Changes to a nanobody against a bacterial AraC-like DNA-binding protein

Target sequence: MLKSPYEIDCIHYAREYLTKNIHTPPSLAELAKIAGINEFKLKNGFKELFDTTVFGYLSEVKLTEAKEQLLSGLAIKVISENMGYSSVQHFSTAFSKKFGISPGKVKMN

Starting nanobody, numbered sequentially rather than by an antibody scheme: QVQLVESGGGLVQAGGSLRLSCAASGFTSNIYYNAWYRQAPGKEREWVAAINYKSTFIKYADSVKGRFTISRDNAKNTVYLQMNSLKPEDTAVYYCYVTSHRPYWGQGTQVTVSA

Folding the sequences together gives this model.
């Protein structure tokens, strides 16, 4: 799918932009425009290059940052809201799926 | 604490071979993409080869295609660069690069190819 060095660079740029904007993430359409490629190439290229979806990568970055914030003592509700989860329950479910332990148990340790 | 430890560099005669290793430890998030870059004296750092975690994406710079092979051992969390038919122009510091939730760079390992 990715056919040129330019297209590969666009995918890397999109990834970097997501990492720098996890609290106010762009839509897929906005990210494609920012990266200089169409949505189809963005979606498929991200999967080809990173073996994950755009939103899967974003979730990974968010949850990794969330774990650091929990360890530093930030409240679960604050973290959930800052990361854009619709509820603490949705945050906790995603967190537990990734780390195998609930946010509450990480915070207590 | 994330660590990338490069090894396998050294001095070799033209036509020889070296195998570089990049061992990753301390990652709490997924590793998505690995690459090797190199930088010769007075030149900009250039991309050499890349591989994703499942080895379903593998790419090489034209200057090394057919001579270099990137591979990985996920049980050891290690990426390799097998460099065959080495030329003096391959002389450079070789850097390991990892994409996870953010980019990480190794410290570099020197490769010197004598005529």
């Amino acid at each position: 799918m990715l056919k040129s060095p330019y297209e590969i660079d666009c995918i890397h740029y999109a990834r970097e932009y997501l990492t720098k904007n996890i609290h106010t993430p762009p839509s897929l359409a906005e990210l494609a425009k920012i990266a200089g490629i169409n949505e189809f190439k963005l979606k498929n290229g991200f999967k080809e290059l990173f073996d994950t979806t755009v939103f899967g990568y974003l979730s990974e970055v968010k949850l990794t940052e969330a774990k650091e914030q929990l360890l530093s003592g930030l409240a679960i509700k604050v973290i959930s809201e800052n990361m854009g989860y619709s509820s603490v329950q949705h945050f906790s479910t995603a967190f537990s799926k990734k780390f195998g332990i609930s946010p509450g148990k990480v915070k207590m340790n | 604490q994330v660590q990338l430890v490069e090894s396998g560099g050294g001095l070799v005669q033209a036509g020889g071979s070296l195998r570089l290793s990049c061992a990753a430890s301390g990652f709490t998030s997924n590793i998505y993409y690995n690459a090797w870059y190199r930088q010769a004296p007075g030149k900009e750092r250039e991309w050499v080869a890349a591989i994703n975690y499942k080895s379903t994406f593998i790419k090489y710079a034209d200057s090394v295609k057919g001579r270099f092979t990137i591979s990985r051992d996920n049980a050891k969390n290690t990426v390799y660069l097998q460099m065959n038919s080495l030329k003096p122009e391959d002389t450079a510091v070789y850097y390991c690069y990892v994409t996870s939730h953010r980019p990480y760079w190794g410290q570099g390992t020197q490769v010197t190819v004598s005529a």

Every structure and binding outcome here is a computed estimate, and none has been measured.

1. Q: Does the nanobody lose affinity with serine in place of Asn30, tryptophan in place of Tyr53 and aspartate in place of Thr99? A: Yes, predicted affinity falls. Neither this mutant, altered in all three binding loops (CDRs), nor the starting design is placed reliably on the target. The starting design remains the baseline, the best so far, on which each mutant is built.

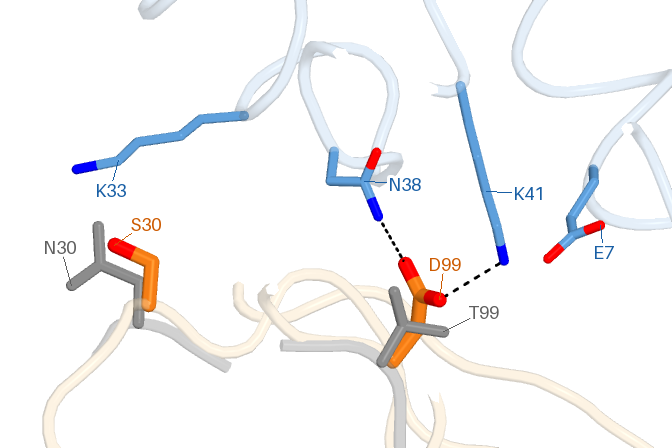
Aspartate at 99 and serine at 30 (orange), with the old side chains (gray) overlaid on the new pose, near target Glu7, Lys33, Asn38 and Lys41 (blue). Only one of the repeated predictions is pictured each time, with dashes for its possible hydrogen bonds; a bond that most other predictions lack is treated as absent in the text.

2. Q: How do methionine in place of Asn30, leucine in place of Tyr32 and asparagine in place of Lys54 affect binding? A: They erode predicted binding. CDR1 trades polar groups for hydrophobic ones and CDR2 loses a charge, but no dependable pose shows which matters.

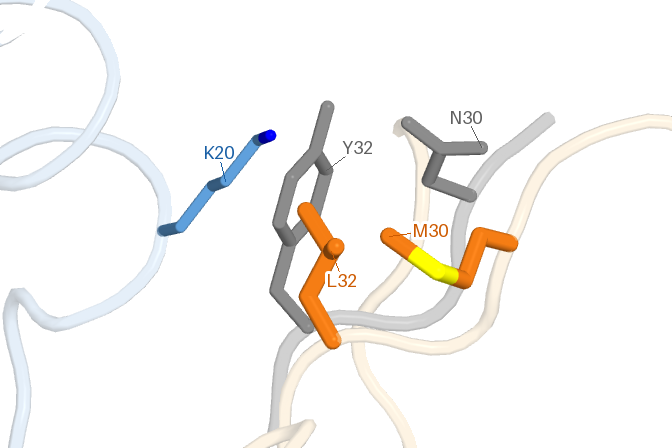
Leucine at 32 and methionine at 30, with the old binder overlaid, near target Lys20.

3. Q: What verdict would you give methionine in place of Tyr32? A: Unfavourable; predicted binding goes down. This lone change suggests that the ring or hydroxyl is useful in CDR1, though the contacts are uncertain.

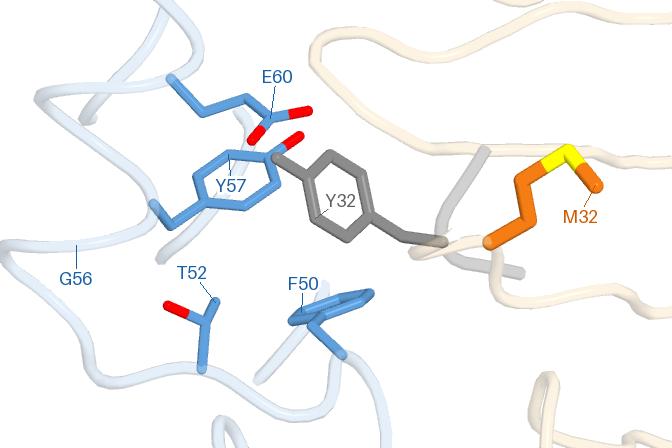
Methionine at 32, with target Phe50, Thr52, Tyr57 and Glu60.

4. Q: Are aspartate in place of Tyr32 and threonine in place of Ser100 likely to make the binder stickier? A: No, it is predicted to be less sticky. CDR1 swaps a ring for an acid and CDR3 gains a methyl group, with the placement still unresolved.

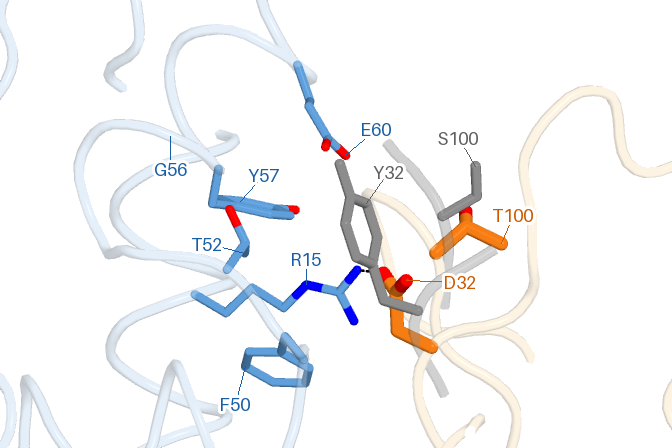
Aspartate at 32 and threonine at 100, with target Arg15, Phe50, Tyr57 and Glu60.

5. Q: Is it correct that arginine in place of Ser29, histidine in place of Tyr33 and proline in place of Lys54 improve on the baseline? A: No, the mutant is predicted to underperform. Proline may constrain CDR2, but there are no trustworthy contacts to support that explanation.

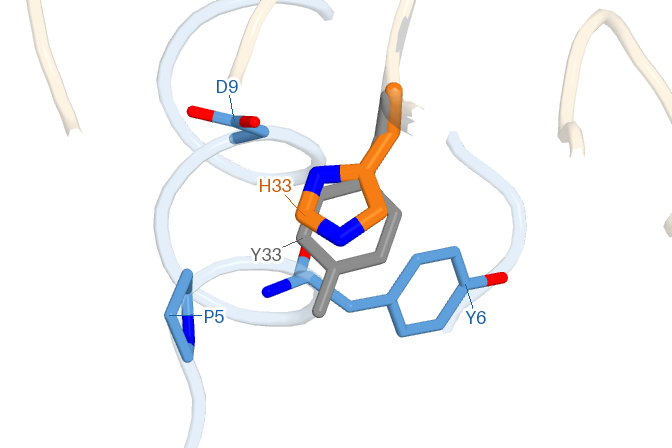
Histidine at 33, with the old binder overlaid, near target Pro5, Tyr6 and Asp9.

6. Q: Is affinity lost with serine in place of Asn30 and tyrosine in place of Phe57? A: Yes, a loss is predicted. Both changes are conservative, shortening a polar side chain and adding a ring hydroxyl, and the uncertain pose leaves the loss unexplained.

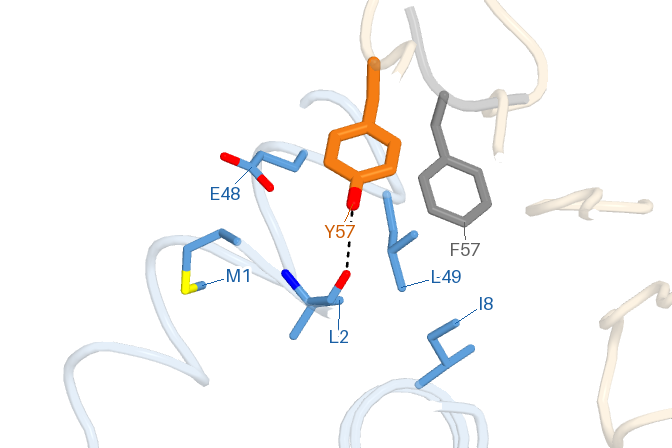
Tyrosine at binder position 57, with target Leu2, Ile8, Glu48 and Leu49.

7. Q: What do aspartate in place of Ser100 and serine in place of Pro103 do to binding? A: They weaken it in the prediction. CDR3 becomes more acidic and probably more flexible, without finding a definite place on the target.

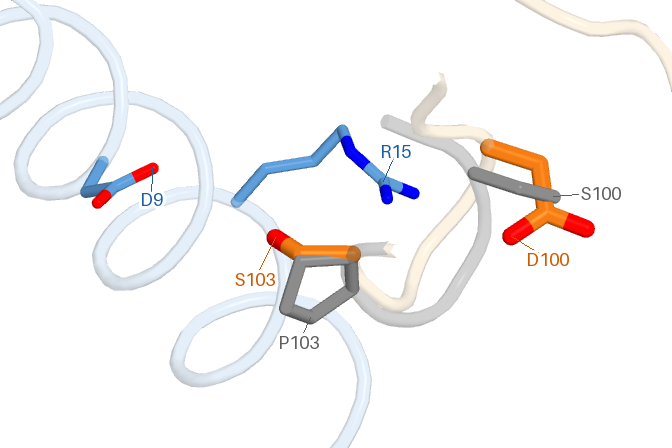
Aspartate at 100 and serine at 103, with the old binder overlaid, near target Asp9 and Arg15.

8. Q: How would you judge glutamine in place of Tyr32, phenylalanine in place of Tyr33 and phenylalanine in place of Ser100? A: Unfavourably; computed binding drops. CDR1 loses a ring and CDR3 gains one, but the geometry is too doubtful to single out a cause.

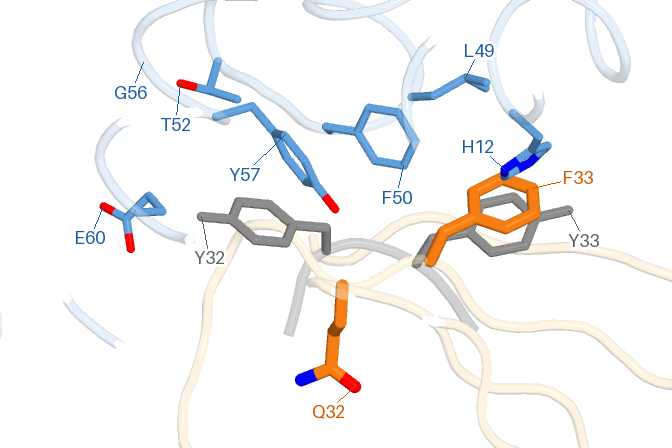
Phenylalanine at 33 and glutamine at 32, with target His12, Leu49, Phe50 and Tyr57.

9. Q: Should tryptophan in place of Phe57 and isoleucine in place of Pro103 make the binder stickier? A: No, it is expected to stick less well. Extra hydrophobic bulk in CDR2 and CDR3 yields no convincing fit.

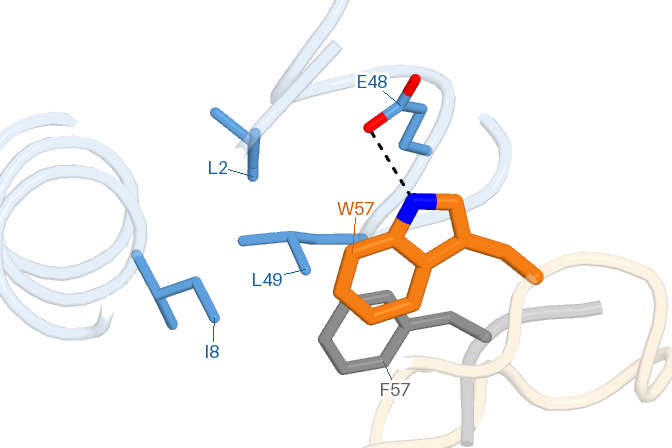
Tryptophan at binder position 57, with target Leu2, Ile8, Glu48 and Leu49.

10. Q: Does a mutant with asparagine in place of Tyr32 and aspartate in place of Thr99 outperform the baseline? A: No, its predicted binding is poorer. Contacts remain unclear, though every mutant that replaces binder Tyr32 has fared worse.

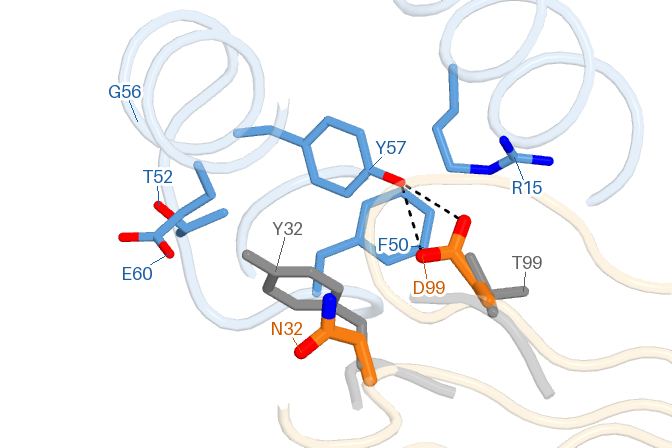
Asparagine at 32 and aspartate at 99, with target Arg15, Phe50, Tyr57 and Glu60.

11. Q: Do histidine in place of Asn30 and arginine in place of Phe57 cost affinity? A: Yes, modelled affinity declines. CDR2 exchanges a hydrophobic ring for a flexible, charged side chain, with no reliable pose to explain the result.

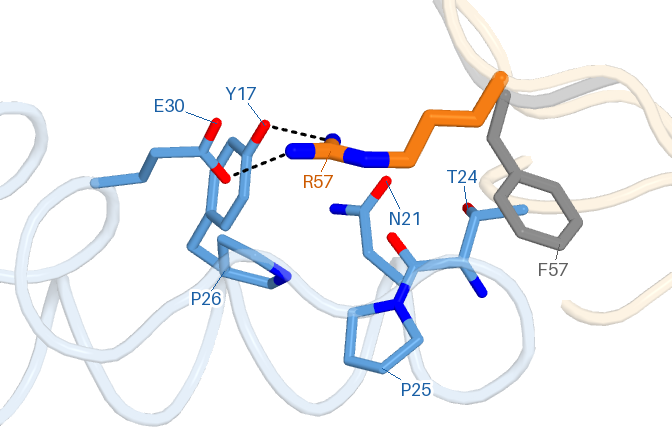
Arginine at binder position 57, with the old binder overlaid, near target Tyr17, Asn21 and Glu30.

12. Q: How does glutamate in place of Thr99 alter binding? A: It erodes predicted binding. Placement is uncertain, but this single change suggests that an acid suits this CDR3 position poorly, in line with both mutants carrying aspartate there.

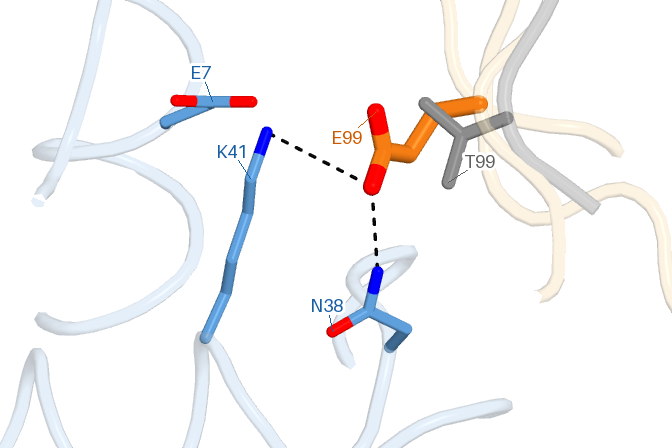
Glutamate at 99, with the old binder overlaid, near target Glu7, Asn38 and Lys41.

13. Q: What is the verdict on histidine in place of Ser29 and tyrosine in place of Ser100? A: Unfavourable; expected binding decreases. Rings replace small side chains in CDR1 and CDR3, but without a settled pose, crowding is only a guess.

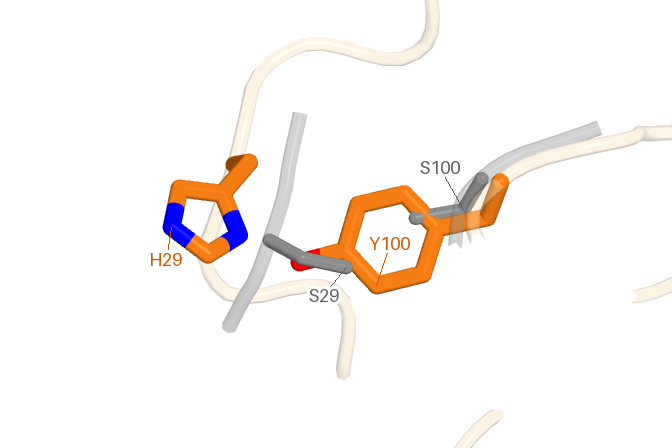
Tyrosine at 100 and histidine at 29, with the old binder overlaid and no target residue near enough to draw.

14. Q: Is the binder likely to be stickier with tyrosine in place of Asn30 and arginine in place of Lys54? A: No, the prediction is less sticky. CDR1 gains bulk and CDR2 keeps its charge, but neither has identifiable partners. The baseline is still the starting design.

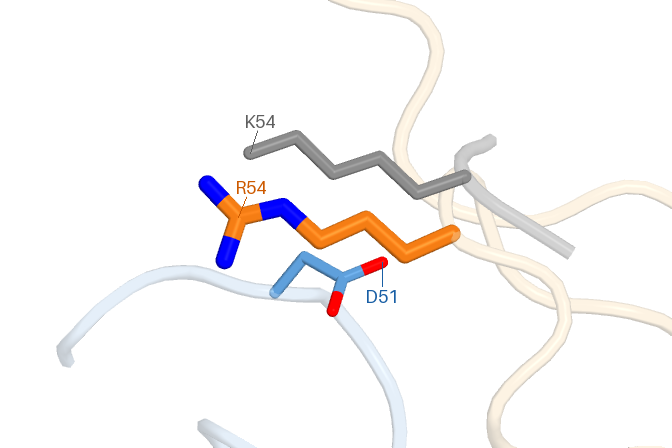
Arginine at 54, with target Asp51.

15. Q: Is it correct that the mutant with aspartate in place of Pro103 outperforms the baseline? A: Yes, it is predicted to bind far better. With proline the binder has no reliable pose; now it has one, in which Asp103 of CDR3 forms a salt bridge with Arg15 on a target helix. This charge pair plausibly anchors the loop, outweighing repulsion from nearby target Glu16. Simply removing proline may not suffice, since mutants with serine or isoleucine here fare worse, although both carry a second change. Asp103 joins the baseline.

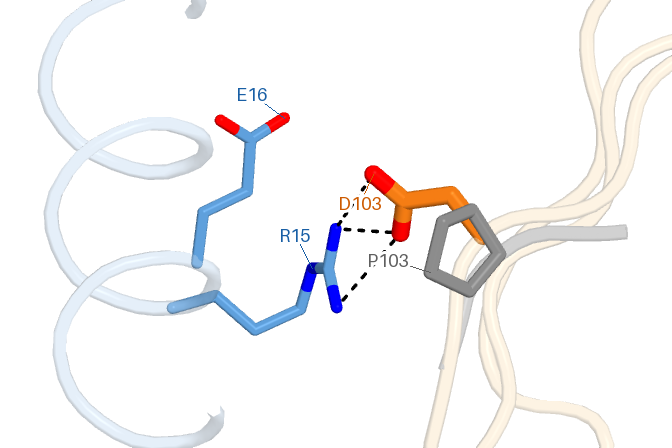
Aspartate at 103, with target Arg15 and Glu16.

16. Q: Does the binder lose affinity with glutamine in place of Thr28 and valine in place of Thr99? A: No, it gains predicted affinity. Binder Thr99 rests against target Arg15, whereas valine also reaches target Phe50. Exchanging a hydroxyl for a methyl probably suits that aromatic neighbour. In CDR1, Thr28 grazes target Thr64 and Glu68, and glutamine touches target Lys67, Lys98 and Phe99 just as lightly. Binder His101 loses a hydrogen bond to target Glu68 and gains one from its backbone to target Tyr57. Neither change can be credited alone, and both enter the baseline.

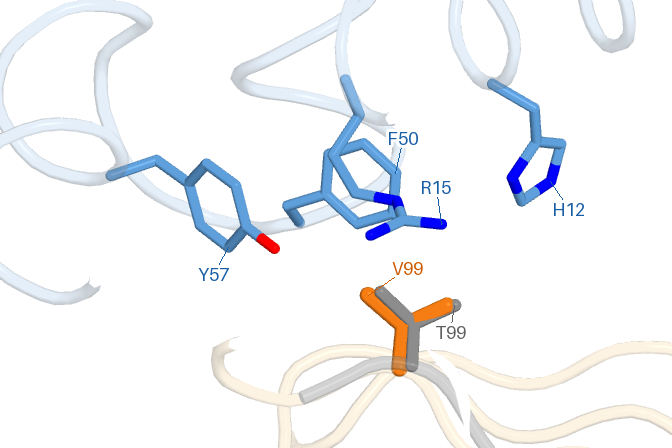
Valine at 99, with target His12, Arg15, Phe50 and Tyr57.

17. Q: What does glutamine in place of Asn52 do to binding? A: It reduces predicted binding. In CDR2, both amides hydrogen-bond to the backbone of target Glu48. The longer glutamine also lies against target Leu49, Phe50 and Asp51, and binder Lys59 now meets target Ile8. These added contacts do not explain the decline, though the extra length may strain the fit. The baseline keeps Asn52.

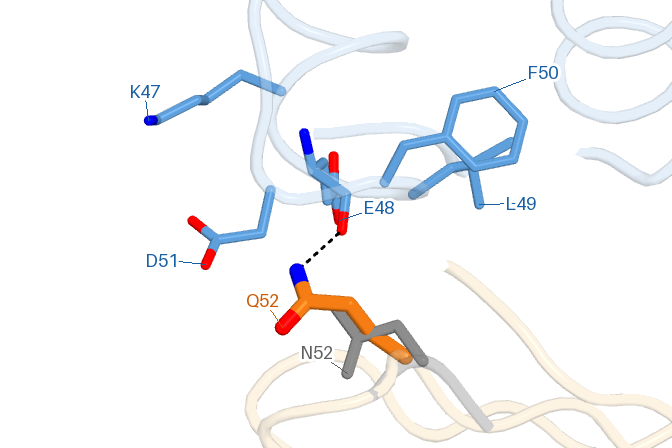
Glutamine at binder position 52, with target Glu48, Leu49, Phe50 and Asp51.

18. Q: What verdict do tyrosine in place of Val99 and phenylalanine in place of His101 earn? A: Strongly unfavourable; predicted binding falls sharply. In the baseline, Val99 nestles against target Arg15 and Phe50, while His101 contacts target Val61 and Thr64 and hydrogen-bonds through its backbone to target Tyr57. The mutant can no longer be placed with confidence. Two bulky rings may overcrowd CDR3, though either change could be responsible. Neither is kept.

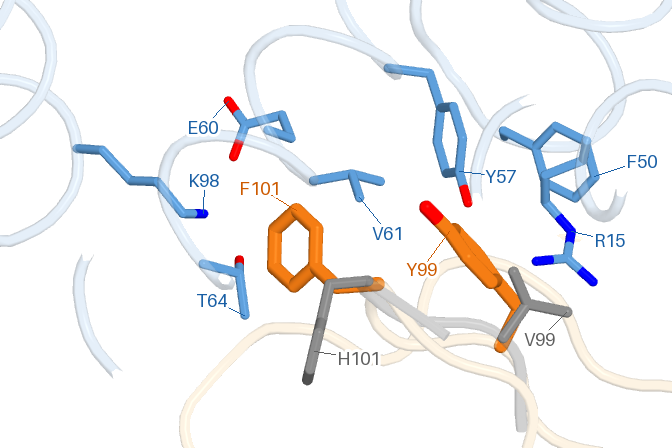
Phenylalanine at 101 and tyrosine at 99, with target Arg15, Phe50, Tyr57, Val61 and Thr64.

19. Q: Are arginine in place of Asn30, serine in place of Asn34 and isoleucine in place of Val99 likely to make the binder stickier? A: Yes, it is predicted to be stickier. Isoleucine keeps valine's contacts with target Arg15 and Phe50, perhaps filling the space better. The backbone of Asn30 hydrogen-bonds to target Glu60, whereas arginine only brushes target Asp51. Position 34 has no lasting target contact before or after. New hydrogen bonds link the binder's Gln28 backbone to target Lys98, and its Asn52 and the backbone of Tyr53 to target Asp51. Binder Tyr32 loses its contact with target Glu60, Lys54 its salt bridge to target Asp51, and Tyr97 its hydrogen bond to target Arg15. The gain cannot be assigned to one change, and all three are kept.

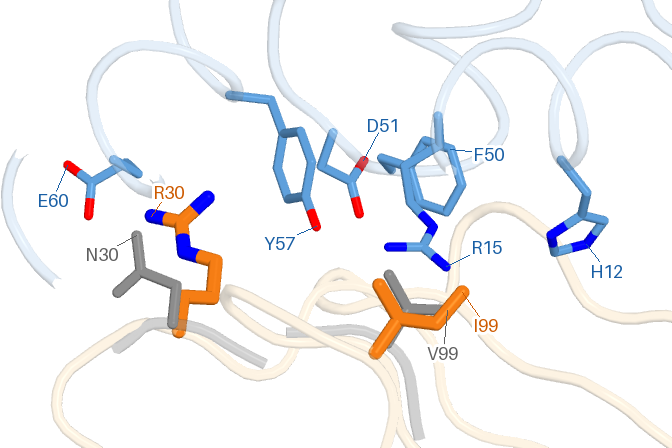
Isoleucine at 99 and arginine at 30, with target Arg15, Phe50, Asp51 and Glu60.

The best design overall is mutant 19, carrying Gln28, Arg30, Ser34, Ile99 and Asp103. It has a confidently modelled interface and is predicted to bind far better than the start.

Final sequence: QVQLVESGGGLVQAGGSLRLSCAASGFQSRIYYSAWYRQAPGKEREWVAAINYKSTFIKYADSVKGRFTISRDNAKNTVYLQMNSLKPEDTAVYYCYVISHRDYWGQGTQVTVSA

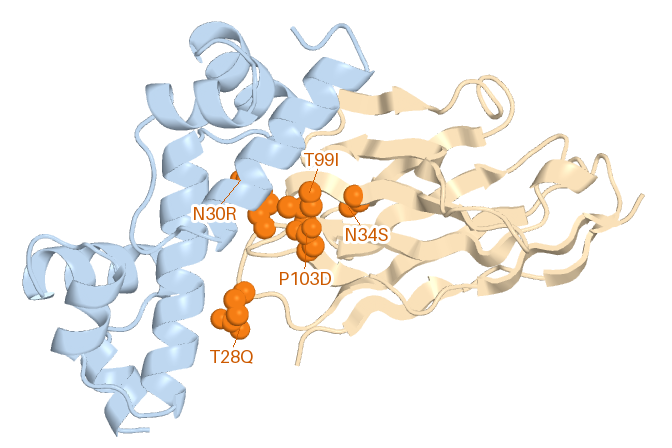
The whole final complex, with the target pale blue, the binder pale orange and side chains that differ from the start as orange spheres.

Against this target, the predictions most clearly favour aspartate at binder position 103, paired with target Arg15. They also favour mutants with a branched hydrophobic side chain at 99, against target Arg15 and Phe50. Between these positions, the Ser100 backbone hydrogen-bonds to target Tyr57, and His101 rests on target Val61 and Thr64.

Binder aromatics cover the neighbouring surface: Tyr32 meets target Phe50, Thr52 and Tyr57; Tyr33 meets target His12, Leu49 and Phe50; and Phe57 meets target Ile8, Glu48 and Leu49. Polar groups add hydrogen bonds, from Gln28 and Ser29 to the target's Thr64, Lys67 and Lys98 patch, from Asn52 to target Glu48 and Asp51, and from the CDR2 backbone to target Asp51.

The predictions discourage lengthening binder Asn52 to glutamine and placing large rings at 99 and 101 together. They also discourage an acid at 99 and replacing Tyr32, although that evidence comes from mutants without a reliable pose.